Designing a minibinder against a Trifolium GDSL esterase/lipase

The binder covers an exposed strand edge of this clover GDSL esterase/lipase and the helical surface beside it, where hydrophobic side chains sit among charged ones. All structures and binding outcomes here come from computation, and none has been measured.

Target sequence: MPLRLYDNGGRKFEIAGVGLLGCCPVFRLKNKTECVVEVNYWSVQYNKGLQSMLKEWQSENEGIIYSYFDTYSAMSSLIQSPASYGFTEVKGACCGLGELNARAPCLPVSNLCPNRQDHVFWDQFHPTEAASRIFVDKIFDGSSTYTSPINMRQLVAA

Starting binder, 93 residues: MKLLSSTLLYYLVVLLNFAEKFKEDGLKVRPKLIRVKKGPGGISVVYFVFKLPDDPIVVIIVFPAPPDEEVDEEEEEDDEDLEELYELLKKLQ

Backbone model:
């Protein structure tokens, strides 16, 4: 897919890697409400390969400029320092059923949490709108902790 | 109104957040496409394009996702379709 985008004139790319998947509510159910370290380990390995592939892609194709967003580290920040972002619930889903509100997907019959703004996760797998807004802020203006080699604001200006 | 997969709905929210960030800078942007494509090894990709006055920016988000979250993968689409999705998503919020 990236080769077709380049062939059709794409030159500026914003790429977000895989997130902190083992901490999603659906995985926590399988591990006594704690993150699944093995899943998070594979997320890290995948992202290392992705970043290596992006460097090679840029070296092989003239004019490519990219920004990589470390979704994994950004999600880790939200979960490790939730109060800094206005979150109080980092384990359970806002919309679901059963334990952690994550035994079922978000369906019309699902239970809705009273305040989606203080939940990191919306459903079994996906962040809330509030979390997404924080990710986009970090994508645009984040430091080298979250973006490399440049952030998206720098990508737009390039 | 069509029922949307949970993954597509999430990335439409992400799309709106990008658009609002550009709007804060005074840039008018028109997203051209939202697509989910299945890759090897259970990895999926969501991408969309922002048309800017100078150069377009392609946003690519990589994630492992369940197969039933796939949507139509046709590459070409009109700006009118994206505008309708944008308005619908704002109403759903």
């Amino acid at each position: 897919m990236p080769l077709r985008l380049y062939d059709n004139g794409g030159r500026k790319f914003e790429i977000a890697g895989v997130g902190l998947l083992g901490c999603c509510p659906v995985f926590r159910l399988k591990n006594k409400t704690e993150c699944v370290v093995e899943v998070n380990y594979w997320s890290v390995q995948y992202n290392k390969g992705l970043q290596s592939m992006l460097k090679e892609w840029q070296s092989e194709n003239e004019g490519i400029i990219y920004s990589y967003f470390d979704t994994y580290s950004a999600m880790s920040s939200l979960i490790q320092s939730p109060a800094s972002y206005g979150f109080t619930e980092v384990k359970g889903a806002c919309c679901g059923l059963g334990e952690l509100n994550a035994r079922a997907p978000c369906l019309p019959v699902s239970n809705l949490c009273p305040n989606r703004q203080d939940h990191v996760f919306w459903d079994q797998f996906h962040p809330t709108e509030a979390a997404s807004r924080i990710f986009v802020d970090k994508i645009f203006d984040g430091s080298s902790t979250y973006t490399s080699p440049i952030n998206m604001r720098q990508l737009v200006a390039a | 109104m069509k029922l949307l997969s949970s993954t597509l709905l999430y990335y439409l929210v992400v799309l709106l957040n990008f658009a609002e960030k550009f709007k804060e800078d005074g840039l008018k942007v028109r997203p051209k496409l939202i697509r989910v494509k299945k890759g090897p090894g259970g990895i999926s990709v969501v991408y969309f394009v922002f048309k800017l006055p100078d150069d377009p920016i392609v946003v690519i988000i990589v994630f492992p996702a369940p197969p039933d979250e796939e949507v139509d993968e046709e590459e070409e689409e009109d700006d009118e379709d994206l505008e309708e999705l944008y308005e619908l998503l704002k109403k759903l919020q």

In the starting model, the binder's third strand pairs with target K12 to A16, while its first helix runs from target H126 past V136 and F140 to R153. All substitutions are in the binder, and each mutant is built on the best design so far.

1. The mutant with D55→Y, I57→W, V58→W and E75→D is predicted to associate much less readily than the starting design. Y55 gives up the salt bridge to target K12, W57 loses target M152, L155 and V156, and W58 loses its backbone hydrogen bond to target E14. Position 75 stays off the interface. The binder shifts, perhaps because adjacent tryptophans are too bulky for this strand edge.

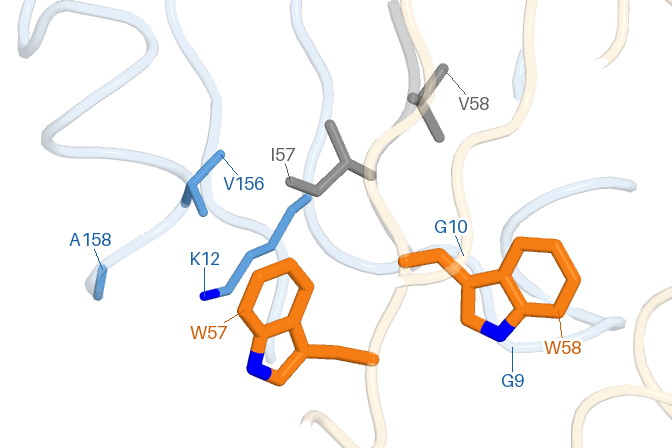
I57→W and V58→W near target K12 and V156, with the old binder laid onto the new pose, old side chains in gray, new ones in orange and target residues in blue. In every panel, a dashed line is a polar contact in that particular model; some don't hold up in repeat predictions, and the text doesn't count them.

2. For L27→F, I57→P, V58→L and I61→P, predicted binding is far lower. The model cannot place this mutant reliably, so its contacts are unknown. Originally, I57, V58 and I61 lie along the paired strand, while L27 only grazes target V156. Proline lacks a backbone NH and fits strands poorly, which makes the prolines plausible culprits.

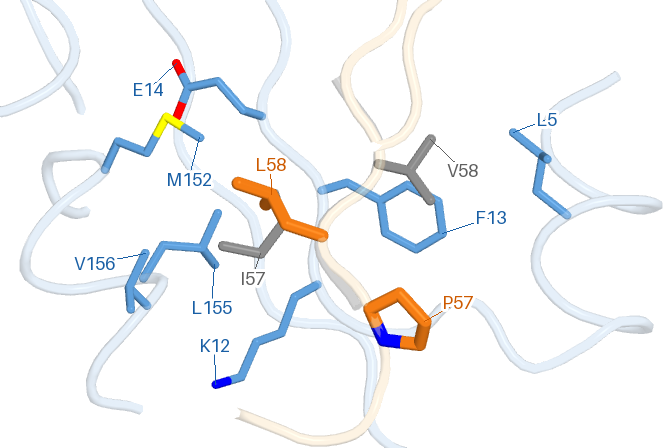
V58→L and I57→P near target K12, F13 and M152, with the mutant laid onto the earlier pose.

3. Together, F22→Y and I60→A appear to disfavor binding strongly in the model. Y22 still meets target F140, M152 and V156, and A60 keeps the backbone bonds to target E14 and A16, though binder N17 loses its hydrogen bond to target S132. These contacts explain little. A hydroxyl in a greasy patch could be costly, as could a smaller side chain on the strand.

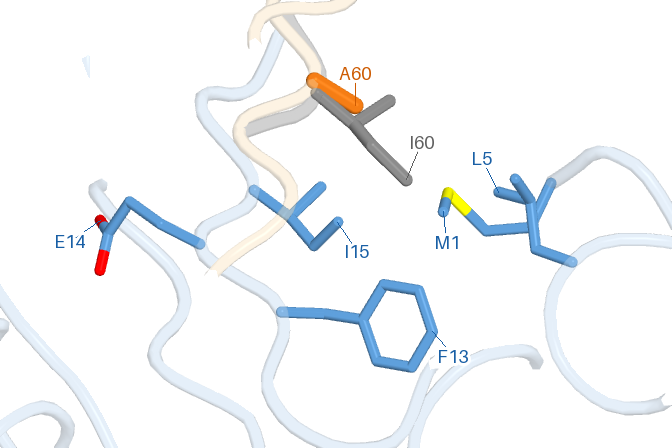
I60→A beside target F13, E14 and I15.

4. If the binder takes K21→D and F22→Y, its complex is expected to form much less readily. No dependable pose emerges. K21 had lain across target V136 and F140 and formed salt bridges with target D137 and D141. Aspartate would probably be repelled there, although Y22 may share the blame.

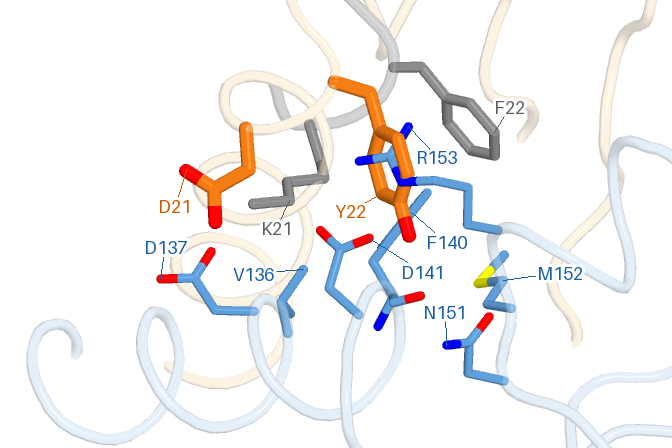
K21→D and F22→Y near target D137, F140 and D141, with the mutant laid onto the earlier pose.

5. The N17→R, D25→E, V58→A and E75→I mutant is predicted to lose affinity. R17 gains a salt bridge to target E129 but sits near the like-charged R133. Similarly, E25 keeps the bridge to target R153 but approaches D141. Position 75 remains uninvolved. The pose shifts and A58 loses its backbone bonds to target K12 and E14, which may outweigh the new charge pair.

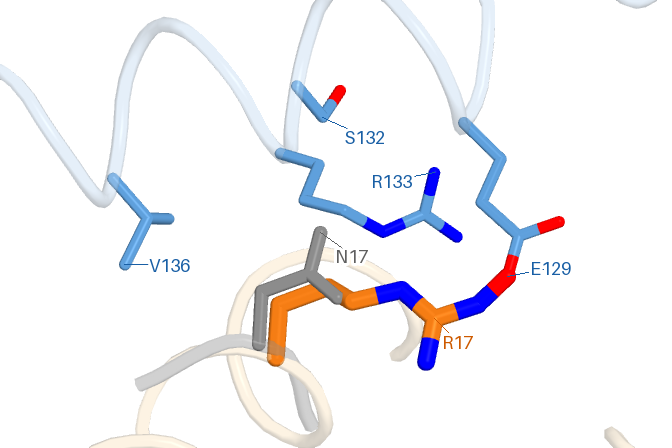
N17→R among target E129, S132, R133 and V136.

6. With K21→R and I60→S, the modelled binder associates less readily. R21 has the same target partners as the lysine, and S60 keeps the backbone bonds to target E14 and A16, so the contacts offer no explanation. As in mutant 3, position 60 has lost a branched, strand-favoring side chain, a suggestive pattern that neither mutant isolates.

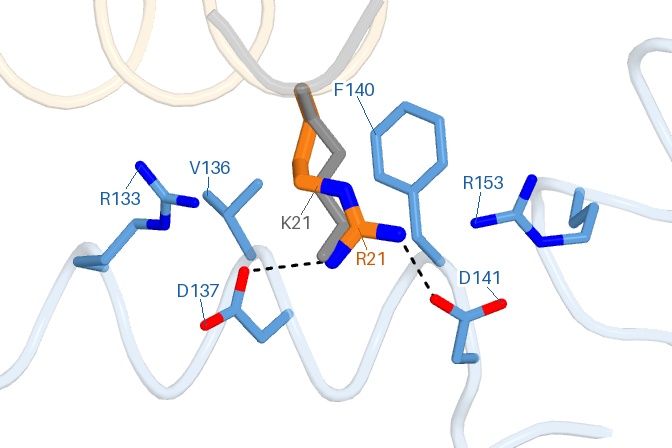
K21→R beside target V136, D137, F140 and D141.

7. For F18→V and P64→W, predicted binding is higher. V18 keeps target V136, F140 and M152 while releasing I139. W64 keeps target L21 and trades the target's V18 for F27. Binder N17 loses target S132 and R133, and binder K21 loses its bridge to target D141. The indole's broad hydrophobic face may compensate, or valine may simply fit better. Both substitutions carry forward in the new best design so far.

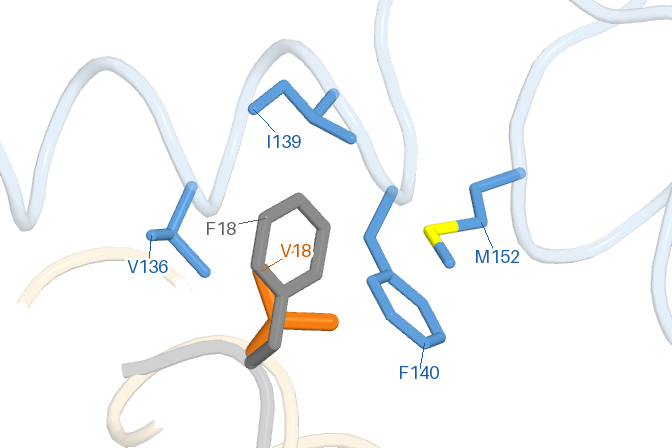
F18→V facing target V136, I139, F140 and M152.

8. As a pair, E80→L and L89→K appear roughly neutral for predicted binding. Neither position had a steady target contact, and L80 still has none. K89 forms a salt bridge with target E129 but also comes near R133, so attraction and repulsion may cancel. Neither substitution is kept.

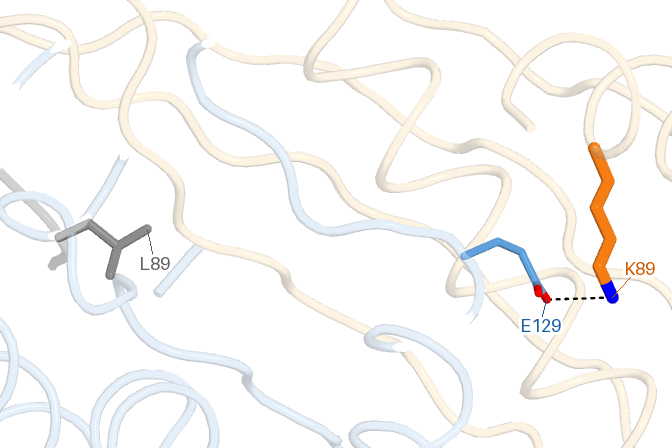
L89→K and target E129, with the old binder laid onto the new pose.

9. Given N17→E and L52→P, the complex is expected to form far less readily. In the best design so far, N17 hydrogen-bonds to target E129. E17 instead brings a negative charge near that glutamate, though it touches target S132 and R133. P52 still meets target V156, but binder V18 loses target M152. Charge repulsion and a stiffened loop are both possible causes.

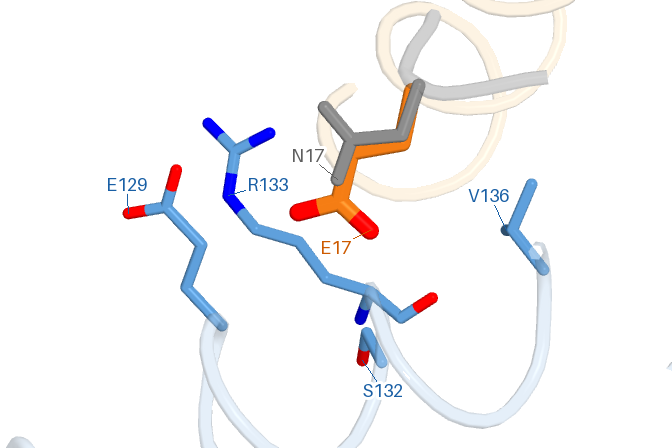
N17→E near target E129, S132 and R133.

10. The L3→A, F22→P, D55→F and D81→E mutant is predicted to lose much of its affinity. A3 lets go of target F125, P22 of F140, M152 and V156, and F55 of K12, while E81 gains a salt bridge to target R11. The binder moves, and its T7 and Y10 leave target H126. Proline probably disrupts the first helix as well as removing an aromatic anchor.

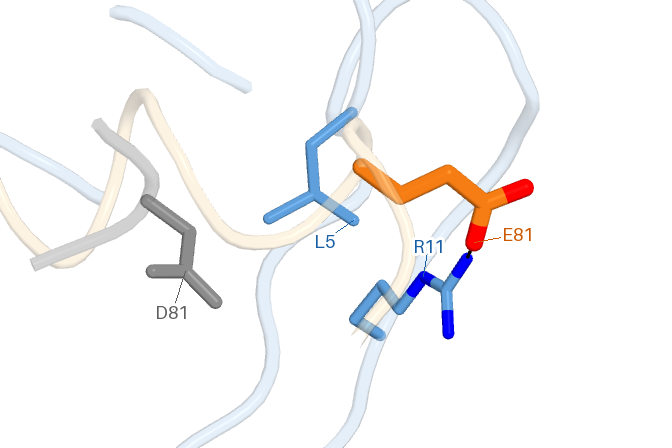
D81→E near target L5 and R11, with the old binder laid onto the new pose.

11. Carrying D25→P and I43→V, the binder associates much less readily in the model. P25 loses the salt bridge to target R153, whereas V43 still rests against target W42 and Y46. A new bridge from binder E20 to target R133 does not rescue it. The cost could come from the lost bridge, from proline distorting the helix, or from valine's smaller surface.

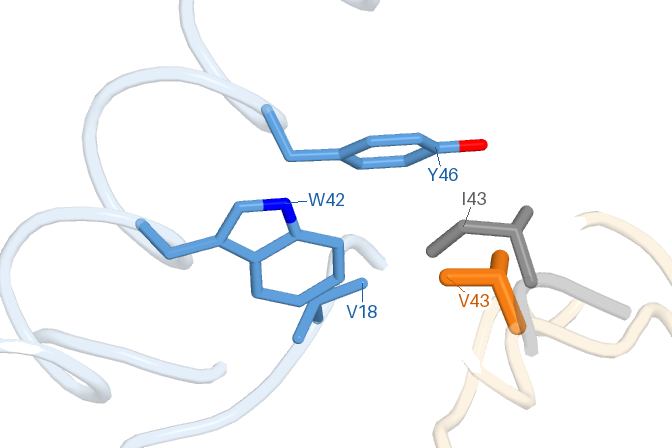
I43→V beside target V18, W42 and Y46.

12. For Y10→Q and V59→K, computed binding is far lower. Tyrosine spans target H126, P127 and S132, but glutamine reaches only H126. K59 turns a glancing contact with target E14 into a salt bridge, while binder I61 loses target A16. An exposed charge pair seems a poor exchange for the ring's packing.

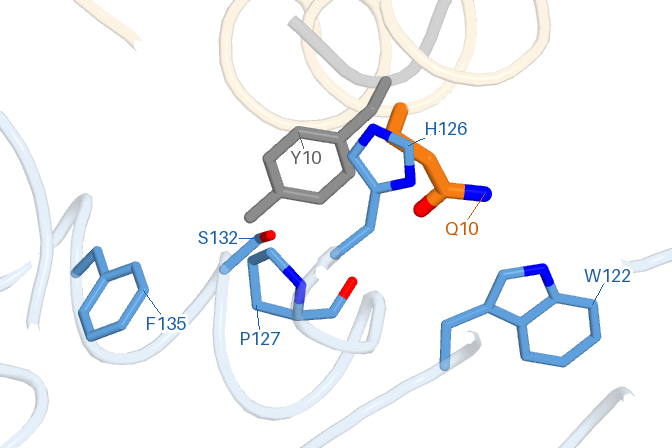
Y10→Q near target H126, P127 and S132.

13. In combination, F22→Y, I61→D, E80→Y and L85→N appear to disfavor modelled binding heavily. Y22 keeps the phenylalanine's partners, but D61 only brushes target A16, against which isoleucine had nestled. N85 loses a faint contact with target L5, and position 80 stays clear. Aspartate is a poor strand former and may weaken this edge. Y22 is suspect again, though never tested alone.

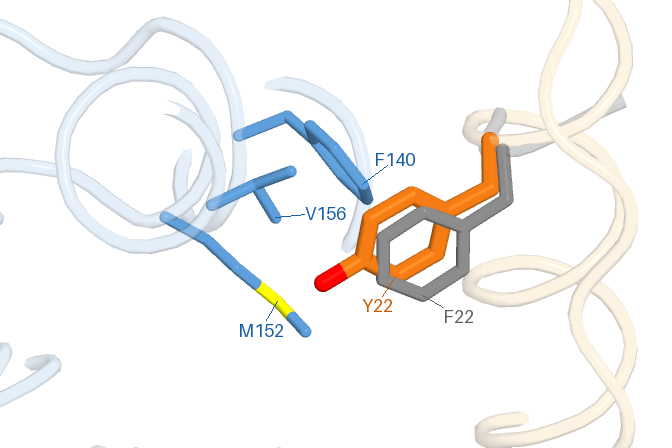
F22→Y against target F140, M152 and V156.

14. With N17→Y, I43→F, F50→W and V62→A, the complex is expected to form much less readily. Y17 trades its hydrogen bond to target E129 for one to D137, and F43 adds contacts with target V18 and L21. However, W50 loses target M152, as do binder V18 and I57. A62 keeps its backbone bond to target A16 but loses Y46 and L50. Thinner coverage of M152 and Y46 may outweigh the gains.

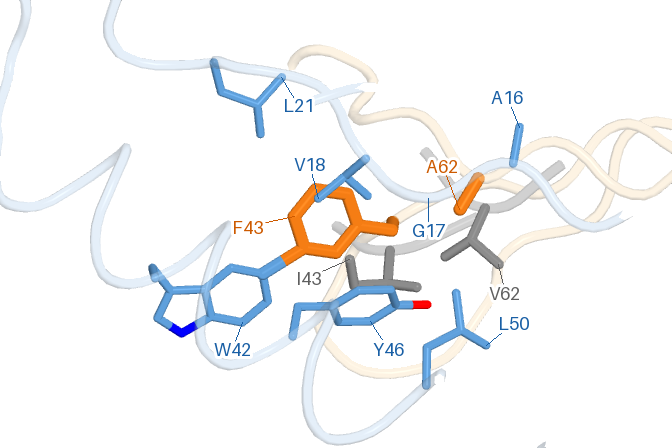
V62→A and I43→F near target A16, L21, W42 and Y46.

15. The L3→M, T7→S, V62→S and L89→R mutant is predicted to gain affinity. M3 releases target F125, and S7 preserves the hydrogen bond to target H126. S62 loses target L50 but stays paired with A16 and adds a hydrogen bond to Y46, which alanine could not offer. R89 bonds to the backbone of target G9, despite the nearby positive R11. The second helix also engages through binder D79 with target R4 and binder Y86 with target N8. These polar contacts may explain the gain, and all the substitutions carry forward in the new best design so far.

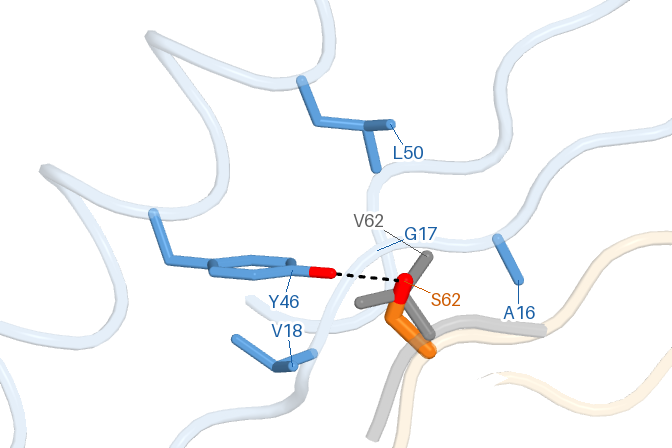
V62→S beside target A16, Y46 and L50.

16. With F50→G, D55→T, L85→I and Y86→H, the predicted association is much weaker. G50 loses target M152, and T55 touches target K12 without a salt bridge. I85 moves from target G10 to L5, and H86 loses the backbone bond to target N8. Binder S62 also loses its hydrogen bond to target Y46. Glycine may loosen the sheet, but the losses are too widespread to assign.

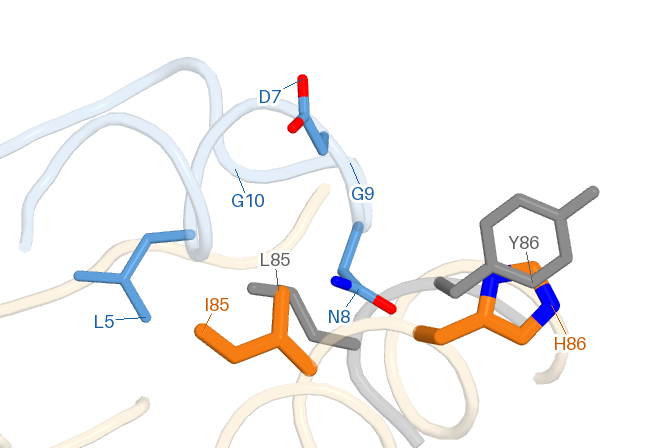
L85→I and Y86→H near target L5, N8 and G10.

17. For D25→L and S44→I, predicted binding is about steady. L25 gives up the salt bridge to target R153 and only skims it and F140, while position 44 stays off the interface. That bridge therefore looks dispensable, suggesting that mutant 11 suffers more from its proline or from I43→V. Neither substitution is kept.

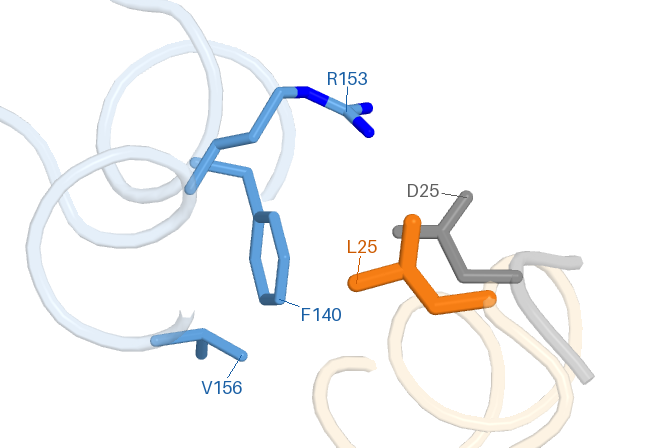
D25→L near target F140, R153 and V156.

The best design overall is mutant 15, which is predicted to bind far better than the start and has a confidently modelled interface. It carries L3→M, T7→S, F18→V, V62→S, P64→W and L89→R.

Final sequence: MKMLSSSLLYYLVVLLNVAEKFKEDGLKVRPKLIRVKKGPGGISVVYFVFKLPDDPIVVIISFWAPPDEEVDEEEEEDDEDLEELYELRKKLQ

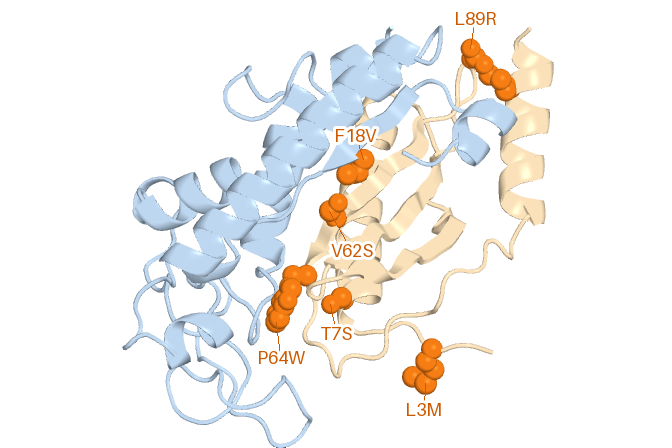
The final complex, with the target in pale blue, the binder in pale orange and side chains that differ from the start as orange spheres.

Since substitutions always come in groups, the lessons for single positions are inferences. The predictions favor an intact binder strand from 57 to 62, paired with target K12, E14 and A16 and carrying branched hydrophobic side chains at 57, 58, 60 and 61. At its far end, they favor a small hydrogen-bonding residue at 62 for target Y46 and a large aromatic at 64 for target L21 and F27.

They also favor hydrophobic cover over the target patch of V136, F140, M152 and V156, supplied by binder V18, F22, F50, L52 and I57, with binder Y10 against target H126 and P127. Around the rim, the preferred design keeps K21 opposite target D137 and D55 opposite target K12, while its Y86 and R89 bond to the target backbone at N8 and G9. Position 25 seems not to need a charge.

The predictions argue against prolines within the first helix or paired strand, tryptophans at 57 and 58, tyrosine at 22, small residues at 60, and acids at 17, 21 or 61. They give little reason to trade packing or backbone pairing for an extra surface salt bridge.